# Mutating a minibinder against a ribosomal protein bS18 acetyltransferase

The target was the [ribosomal protein bS18]-alanine N-acetyltransferase from Desulfobacterales, possibly a single domain of it.

Target sequence: MMDGWRVEAMTEESIDPVVAIETASFLNPWSKLCFLEELSFKDSHNFILKLENSIQAYQIVAYLCCRVLVDELHILKLAVHPEHRRKGIATGFLSHCLNTFGTQQIKTVILDVRSSNSAAIGLYQKLDFQIIGQRPNYYFDTGESAFLMRKIY

Starting binder sequence: MEELLEQVEELVREFYERGRDEEFGRELLDFLREKLEEYSNNEEAQRLLRVIIEEIERYFEELEEEEEEEEEKERAFKRLMVRLFNPLRGGQ

Folding the sequences together gives this model.
Amino acid sequence: MMDGWRVEAMTEESIDPVVAIETASFLNPWSKLCFLEELSFKDSHNFILKLENSIQAYQIVAYLCCRVLVDELHILKLAVHPEHRRKGIATGFLSHCLNTFGTQQIKTVILDVRSSNSAAIGLYQKLDFQIIGQRPNYYFDTGESAFLMRKIY
Amino acid sequence: MEELLEQVEELVREFYERGRDEEFGRELLDFLREKLEEYSNNEEAQRLLRVIIEEIERYFEELEEEEEEEEEKERAFKRLMVRLFNPLRGGQ
């Protein structure tokens, strides 16, 4: 973890900055209610990354929402603030969060991603995820397919 | 389309809150099949309904092939819930 990073649980107080990043990152963003609802699920684990800026204040720059289903972890959302992209933040943040669960608890990590999301697909492939399937017409708004990706420990 | 999305989201949330309620799941499937016919001229609705129906059908097929442990059934149900919420919320 780099200097000045703080990884914390997402809380209701962090939702507004998270929604701002979400809206800037996705064509069909989750609503504030979706994030609040996700915080309420027992199987859900939601993280934020804060960086210290030049005036000694912390800014939320990334978040991860995932669910743990016995020994499977499902990534639902991962995003980095536009001004902080392409600095290795997504890779380091995701790796840190996944390590908190340990390899004895989690055996696989699974996700669905839009087939057009080349940046995310590339990120996941660098972390040893492989495309293992495709669901046609999965995203009803565009008719776009989802790639199913999996990492095995 | 907005009305259908709200109805489906509400029922999926209800399914989740009930837990592995197979009777409710089958009633939901029947409801969705009726909506599939009702919205036959709406391509966006067709895409949504077919995805949700297919995931629920796959889930029930898994349960019939698996007669095993409660843990396996619970895992299958929780996996179904992820796969139903994802398209409703927009995904990544």

Every structure and outcome here was computed, and none was confirmed by experiment.

## Variant 1

According to the prediction, mutating the binder's glutamate 44 to serine, arginine 89 to leucine and glycine 90 to histidine gave far weaker binding than the starting sequence, which remained the working design.

Arg89, in the binder's fourth helix, had formed salt bridges with the target's Glu37 and Glu38. Leucine kept its packing against target Trp30 and Cys34 but could not pair with the acids. His90 lost the backbone hydrogen bond to target Arg114, while Ser44 gained one to the backbone of target Phe140. The lost charge was a plausible cause, though not an isolated one.

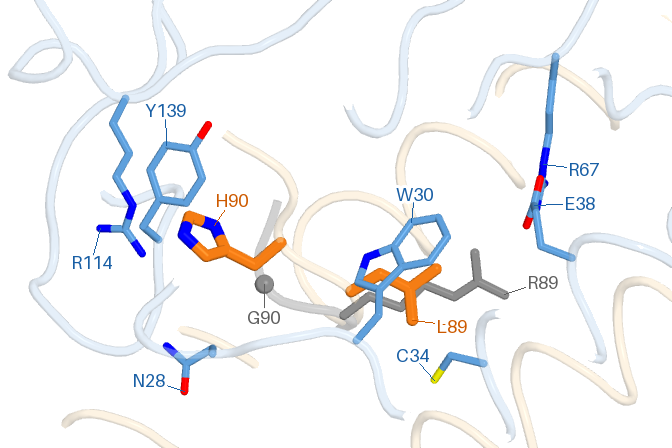
Arginine 89 to leucine and glycine 90 to histidine near target Trp30, Glu38 and Arg114, with old side chains gray, new ones orange and target residues blue. Only one of the repeated predictions is pictured each time, with dashes for its possible hydrogen bonds; a bond that most other predictions lack is treated as absent in the text.

## Variant 2

With arginine 89 to aspartate, predicted binding deteriorated sharply from that of the working design. The binder could no longer be placed reliably on the target. A short acid in place of arginine would presumably be repelled by the target's Glu37 and Glu38.

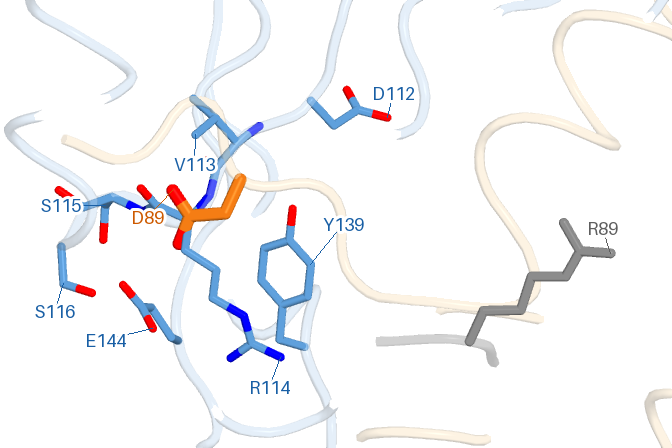
Arginine 89 to aspartate, laid onto the earlier pose, with target Asp112, Arg114 and Tyr139.

## Variant 3

For arginine 47 to tyrosine, glycine 90 to glutamate and glutamine 92 to glutamate, the computed affinity came out far behind the working design's.

No trustworthy arrangement emerged, so only the original contacts offered clues. The binder's Arg47, in the third helix, had hydrogen-bonded to the backbone of target Phe140. Its terminal Gln92 had nestled against target Phe26, Val113 and Tyr124, hydrogen-bonding to Tyr124 and the backbone of Asp112. Glutamate has a similar shape but lacks the amide's donor hydrogens.

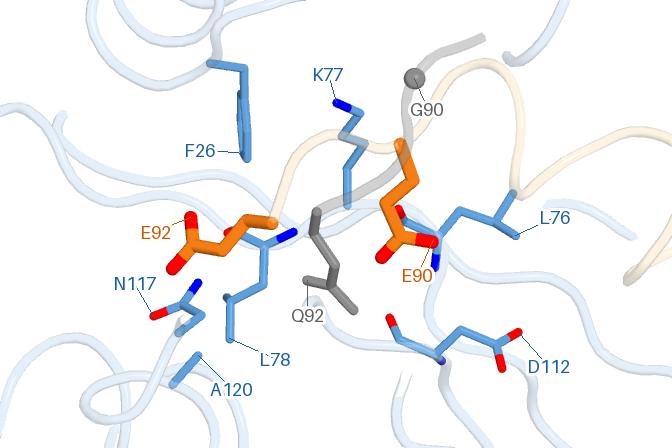
Glutamine 92 and glycine 90, each to glutamate, with target Phe26, Lys77 and Asp112.

## Variant 4

By the model's reckoning, valine 82 to threonine made a weaker binder than the working design. In the fourth helix, threonine kept valine's contact with target His74 and also reached Arg67, while the binder's Arg83 lost its hold on target Arg135 and Tyr138. A hydroxyl may have suited this packing site less well than a methyl group.

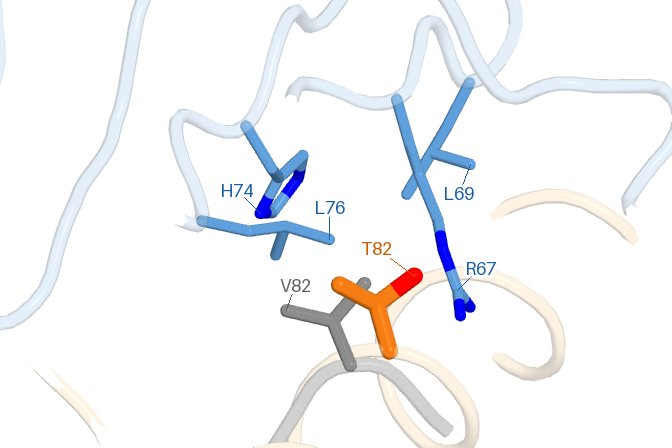
Valine 82 to threonine beside target Arg67, Leu69 and His74.

## Variant 5

The variant with arginine 13 to tryptophan, glycine 91 to glutamate and glutamine 92 to phenylalanine was predicted to bind far worse than the working design.

The binder's first helix lost the Arg13 salt bridge to target Glu37, and neither new aromatic residue found a lasting contact. Glu91 paired with target Arg114, but this apparently could not make up for the vanished hydrogen bonds of Gln92 and the other losses.

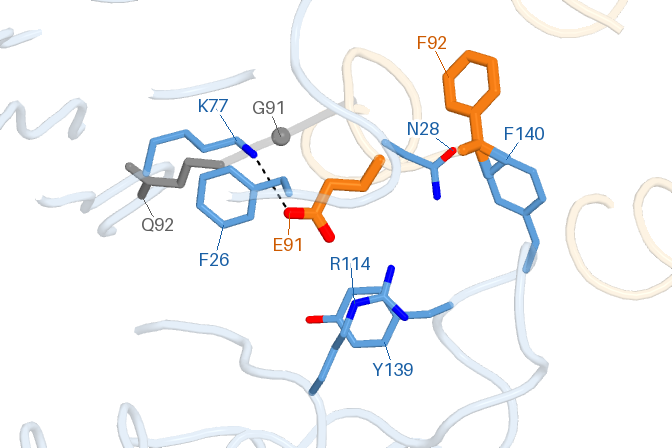
Glutamine 92 to phenylalanine and glycine 91 to glutamate near target Asn28 and Arg114, with the old binder laid onto the new pose.

## Variant 6

After leucine 48 to valine, modelled binding fell below that of the working design. Both third-helix side chains touched target Phe140, although the shorter valine may have covered the ring less fully. Farther away, the binder's Gly90 switched its backbone hydrogen bond from target Arg114 to Trp30.

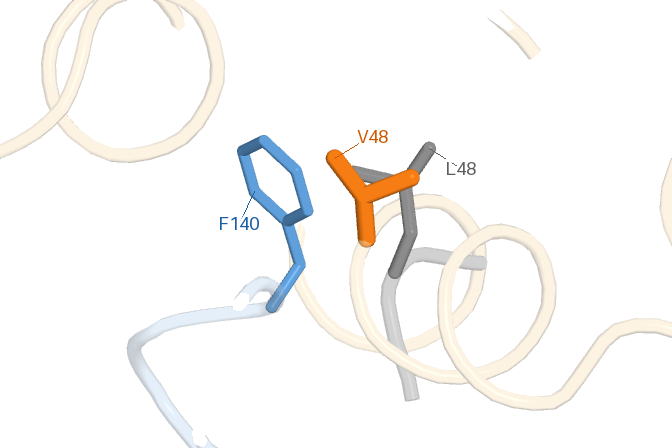
Leucine 48 to valine beside target Phe140.

## Variant 7

With arginine 58 to glutamate, glutamate 69 to aspartate and phenylalanine 85 to tyrosine, the predicted affinity came out ahead of the working design's, and all three mutations were carried forward.

The binder's Arg58, in the third helix, had sat near target Arg135. Glutamate removed that meeting of positive charges, though it made no stable contact in this structure. Tyr85 preserved the aromatic packing on target Phe41, and loop position 69 stayed clear of the target. Relief of repulsion was a reasonable explanation, but no mutation was tested alone.

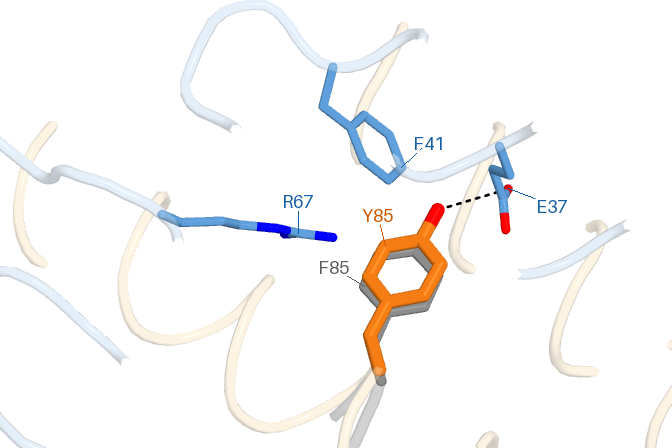
Phenylalanine 85 to tyrosine beside target Glu37, Phe41 and Arg67.

## Variant 8

The model judged glutamate 55 to lysine, asparagine 86 to tryptophan and glutamine 92 to aspartate to yield a far weaker binder than the working design.

Lys55 replaced a salt bridge to target Arg135 with a like-charge encounter. Trp86 gained packing on target Ile75 and Leu76 but gave up a hydrogen bond to Asp112. Asp92 paired with target Arg114 yet lost glutamine's hydrogen bonds, and the binder's Gly90 and Gly91 lost theirs too. Any of these losses could have contributed.

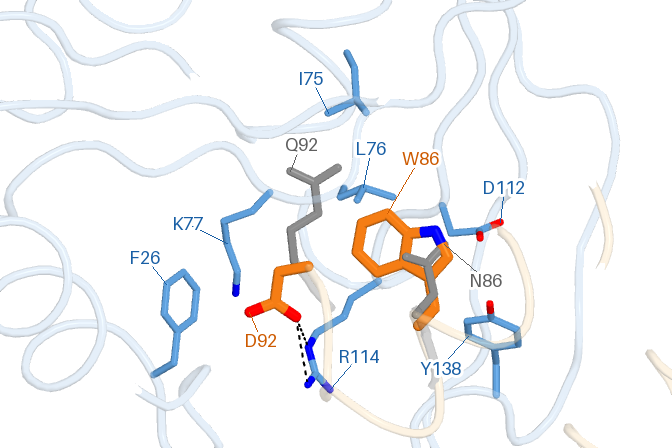
Glutamine 92 to aspartate and asparagine 86 to tryptophan near target Leu76, Asp112 and Arg114.

## Variant 9

According to the prediction, the variant carrying leucine 5 to glycine, tyrosine 16 to isoleucine and glutamine 92 to lysine bound far worse than the working design.

All three positions fell out of contact. The binder's first helix lost the packing of Leu5 on target Phe140 and of Tyr16 on target Phe41, and glycine may also have loosened the helix. Lysine reproduced none of the interactions of Gln92.

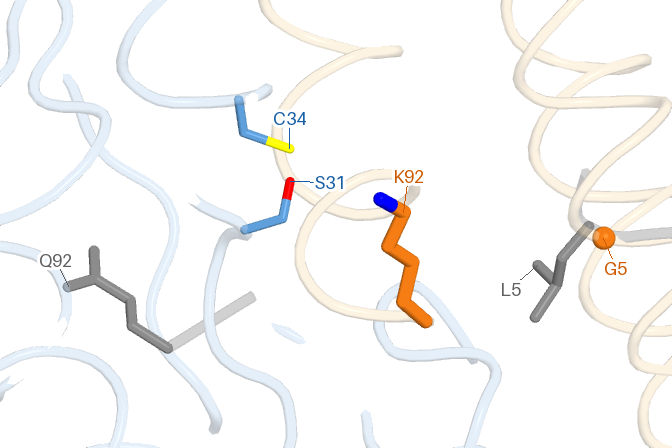
Glutamine 92 to lysine and leucine 5 to glycine, with target Ser31 and Cys34 and the old binder laid onto the new pose.

## Variant 10

With leucine 5 to phenylalanine, arginine 13 to lysine and glutamate 44 to serine, computed binding declined relative to the working design.

Lys13 retained the salt bridge to target Glu37 but lacked arginine's hydrogen bond to Ser40 and packing on Phe41. Phe5 still met target Phe140, whereas the small Ser44 only grazed it. Keeping the charge while thinning these contacts was apparently not enough.

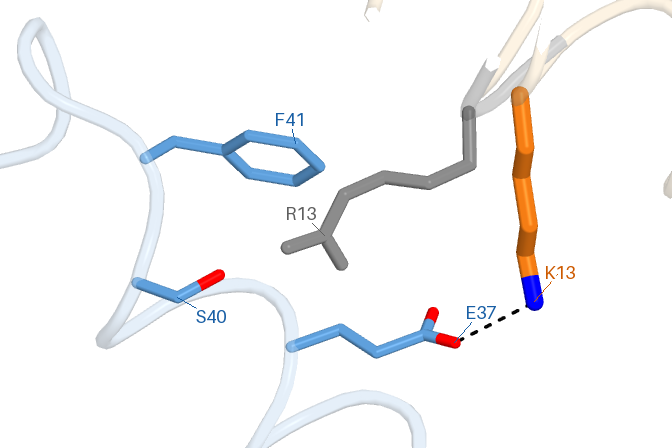
Arginine 13 to lysine beside target Glu37, Ser40 and Phe41.

## Variant 11

For valine 82 to isoleucine, arginine 83 to leucine and proline 87 to glutamate, the expected affinity came out about even with that of the working design, which was retained.

The larger Ile82 added contact with target Leu69. Leu83 packed on target Arg135 without repelling it, and both Leu83 and Glu87 made backbone hydrogen bonds to target Tyr138. The binder's Asn86, however, lost its bond to target Asp112, so gains and losses may have cancelled.

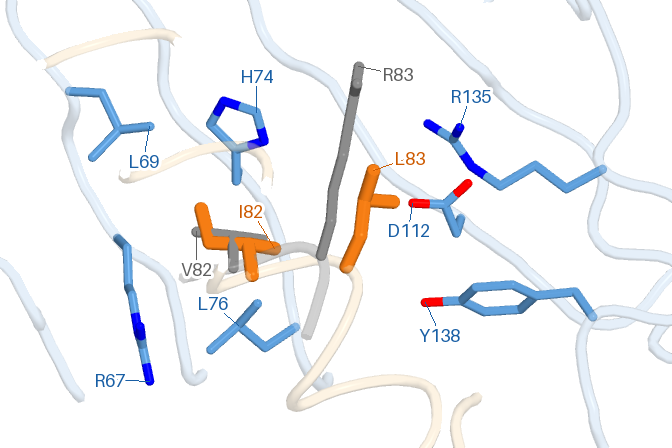
Valine 82 to isoleucine and arginine 83 to leucine near target Leu69, His74 and Arg135.

## Variant 12

By the model's reckoning, arginine 83 to valine produced a weaker binder than the working design. Like leucine, valine removed a positive charge near target Arg135 and made a backbone hydrogen bond to Tyr138. Elsewhere in the fourth helix, Arg75 lost its salt bridge to target Glu72, and Val82 its contact with target Arg67. Valine's poor helix-forming tendency may have unsettled this segment.

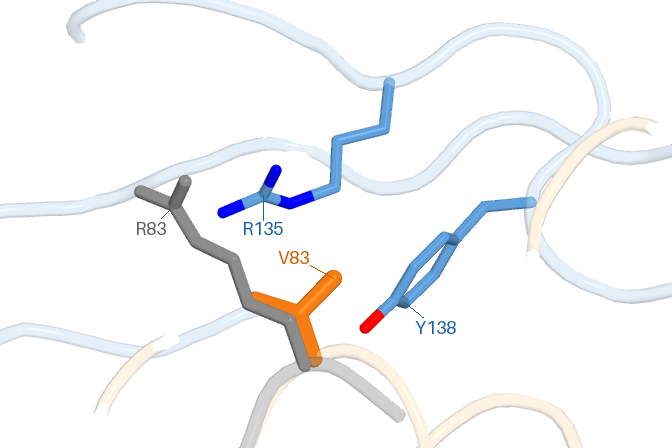
Arginine 83 to valine beside target Arg135 and Tyr138.

## Variant 13

The proline 87 to isoleucine variant was predicted to bind better than the working design, and it took that design's place.

Both residues packed on target Tyr138 from late in the fourth helix. Isoleucine may have fitted the ring better, or eased the backbone restraint imposed by proline. The binder's Arg47 gained a hydrogen bond to the backbone of target Asp141, but its Asn86 lost contact with target Asp112 and Tyr138, so the contacts alone did not explain the gain.

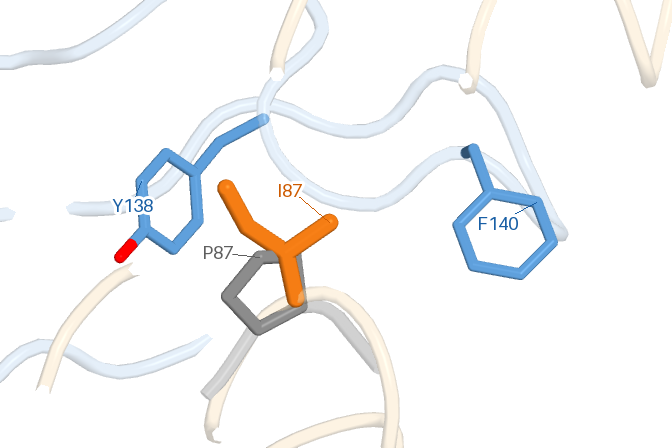
Proline 87 to isoleucine beside target Tyr138 and Phe140.

## Variant 14

With valine 51 to threonine, modelled binding held roughly steady, and the working design kept its valine. Threonine preserved the third helix's packing on target Tyr138 and added a hydrogen bond to the backbone of Asn137. The binder's Arg47 lost its bond to target Asp141, perhaps making an even trade.

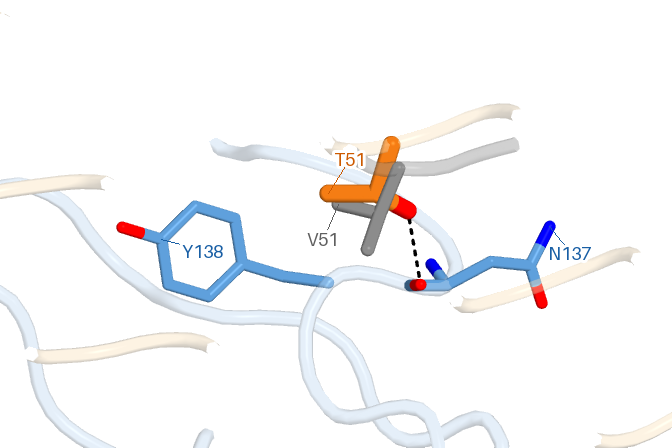
Valine 51 to threonine beside target Asn137 and Tyr138.

## Variant 15

For arginine 13 to methionine, glutamate 44 to phenylalanine and isoleucine 87 to arginine, the computed affinity came out behind the working design's.

Met13 packed on target Glu37 and Phe41 but could form no salt bridge. Arg87 hydrogen-bonded to the backbone of target Tyr138 while bringing positive charge near Arg135. These electrostatic costs may have outweighed the broader contact of Phe44 with target Phe140 and Asp141.

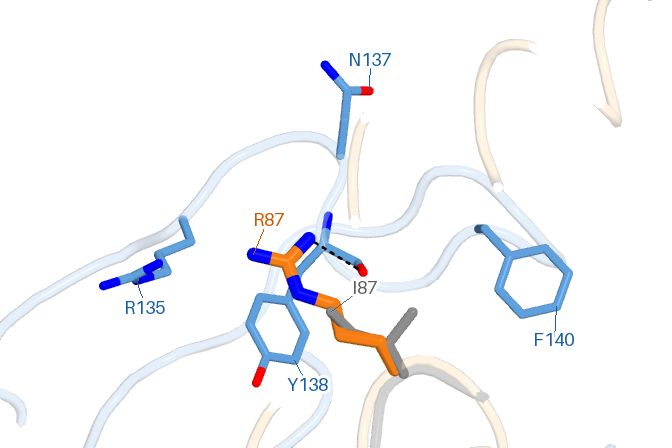
Isoleucine 87 to arginine near target Arg135, Asn137 and Tyr138.

## Variant 16

The model found glutamate 44 to glutamine, arginine 83 to asparagine and arginine 89 to proline to give a far weaker binder than the working design.

Gln44 shifted from target Phe140 to Asp141, and Asn83 made a backbone hydrogen bond to target Tyr138. Pro89 lay against target Asn28, Pro29 and Trp30, abandoning both salt bridges, while the binder's Gly91 lost its bond to target Lys77. Position 89 was again the likeliest cause.

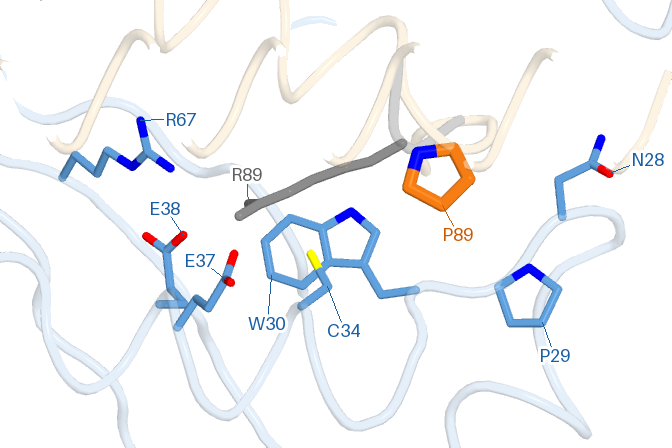
Arginine 89 to proline near target Trp30, Glu37 and Glu38.

## Variant 17

According to the prediction, the arginine 89 to tryptophan variant bound far worse than the working design.

Tryptophan touched target Cys34 and made a backbone hydrogen bond to Trp30, but left Glu37 and Glu38 without their arginine partner. The binder's tail also lost hydrogen bonds to target Lys77 and Asp112. This single mutation suggested that bulk could not substitute for positive charge.

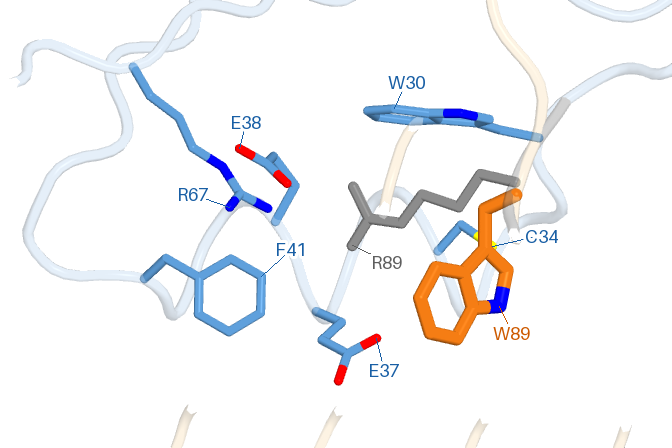
Arginine 89 to tryptophan near target Cys34, Glu37 and Glu38.

## What the predictions favored

The best design was variant 13, predicted to bind better than the start. It carried arginine 58 to glutamate, glutamate 69 to aspartate, phenylalanine 85 to tyrosine and proline 87 to isoleucine.

Final binder sequence: MEELLEQVEELVREFYERGRDEEFGRELLDFLREKLEEYSNNEEAQRLLRVIIEEIEEYFEELEEEEEDEEEKERAFKRLMVRLYNILRGGQ

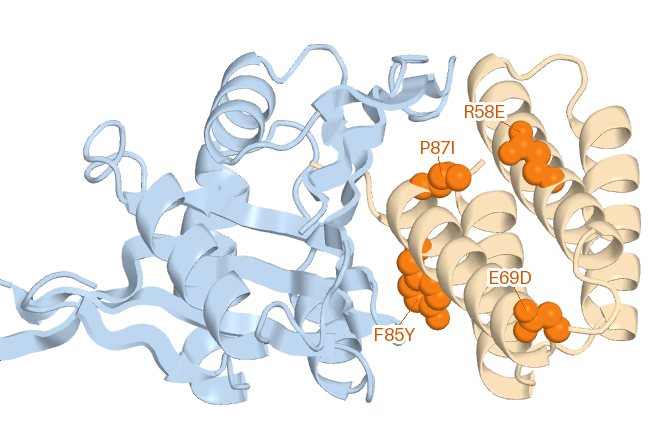
The final complex, with the target pale blue, the binder pale orange and the changed side chains as orange spheres.

The predictions most clearly favored arginine at binder position 89, facing target Glu37 and Glu38, with Arg13 also pairing with Glu37. They also favored a Gly90–Gly91–Gln92 tail, its glutamine hydrogen-bonded beside target Asp112 and Tyr124. Every variant that altered this tail fared far worse, though always with other mutations present.

Near target Arg135, the preferred design placed acids at binder positions 55 and 58, both forming salt bridges in the final structure. Its Arg47 held the backbone of target Phe140 and Asp141, and its Arg75, Lys78 and Arg79 met target Asp43, Asp71 and Glu72.

Packing favored the binder's Leu48 on target Phe140, Ile87 on Tyr138 and a nonpolar residue 82 on His74, while aromatic rings at 16 and 85 covered target Phe41. Binder position 51 tolerated threonine. The changes to avoid were an acidic or neutral residue at 89, valine at 48 or 83, threonine at 82 and, less certainly, added positive charge near target Arg135.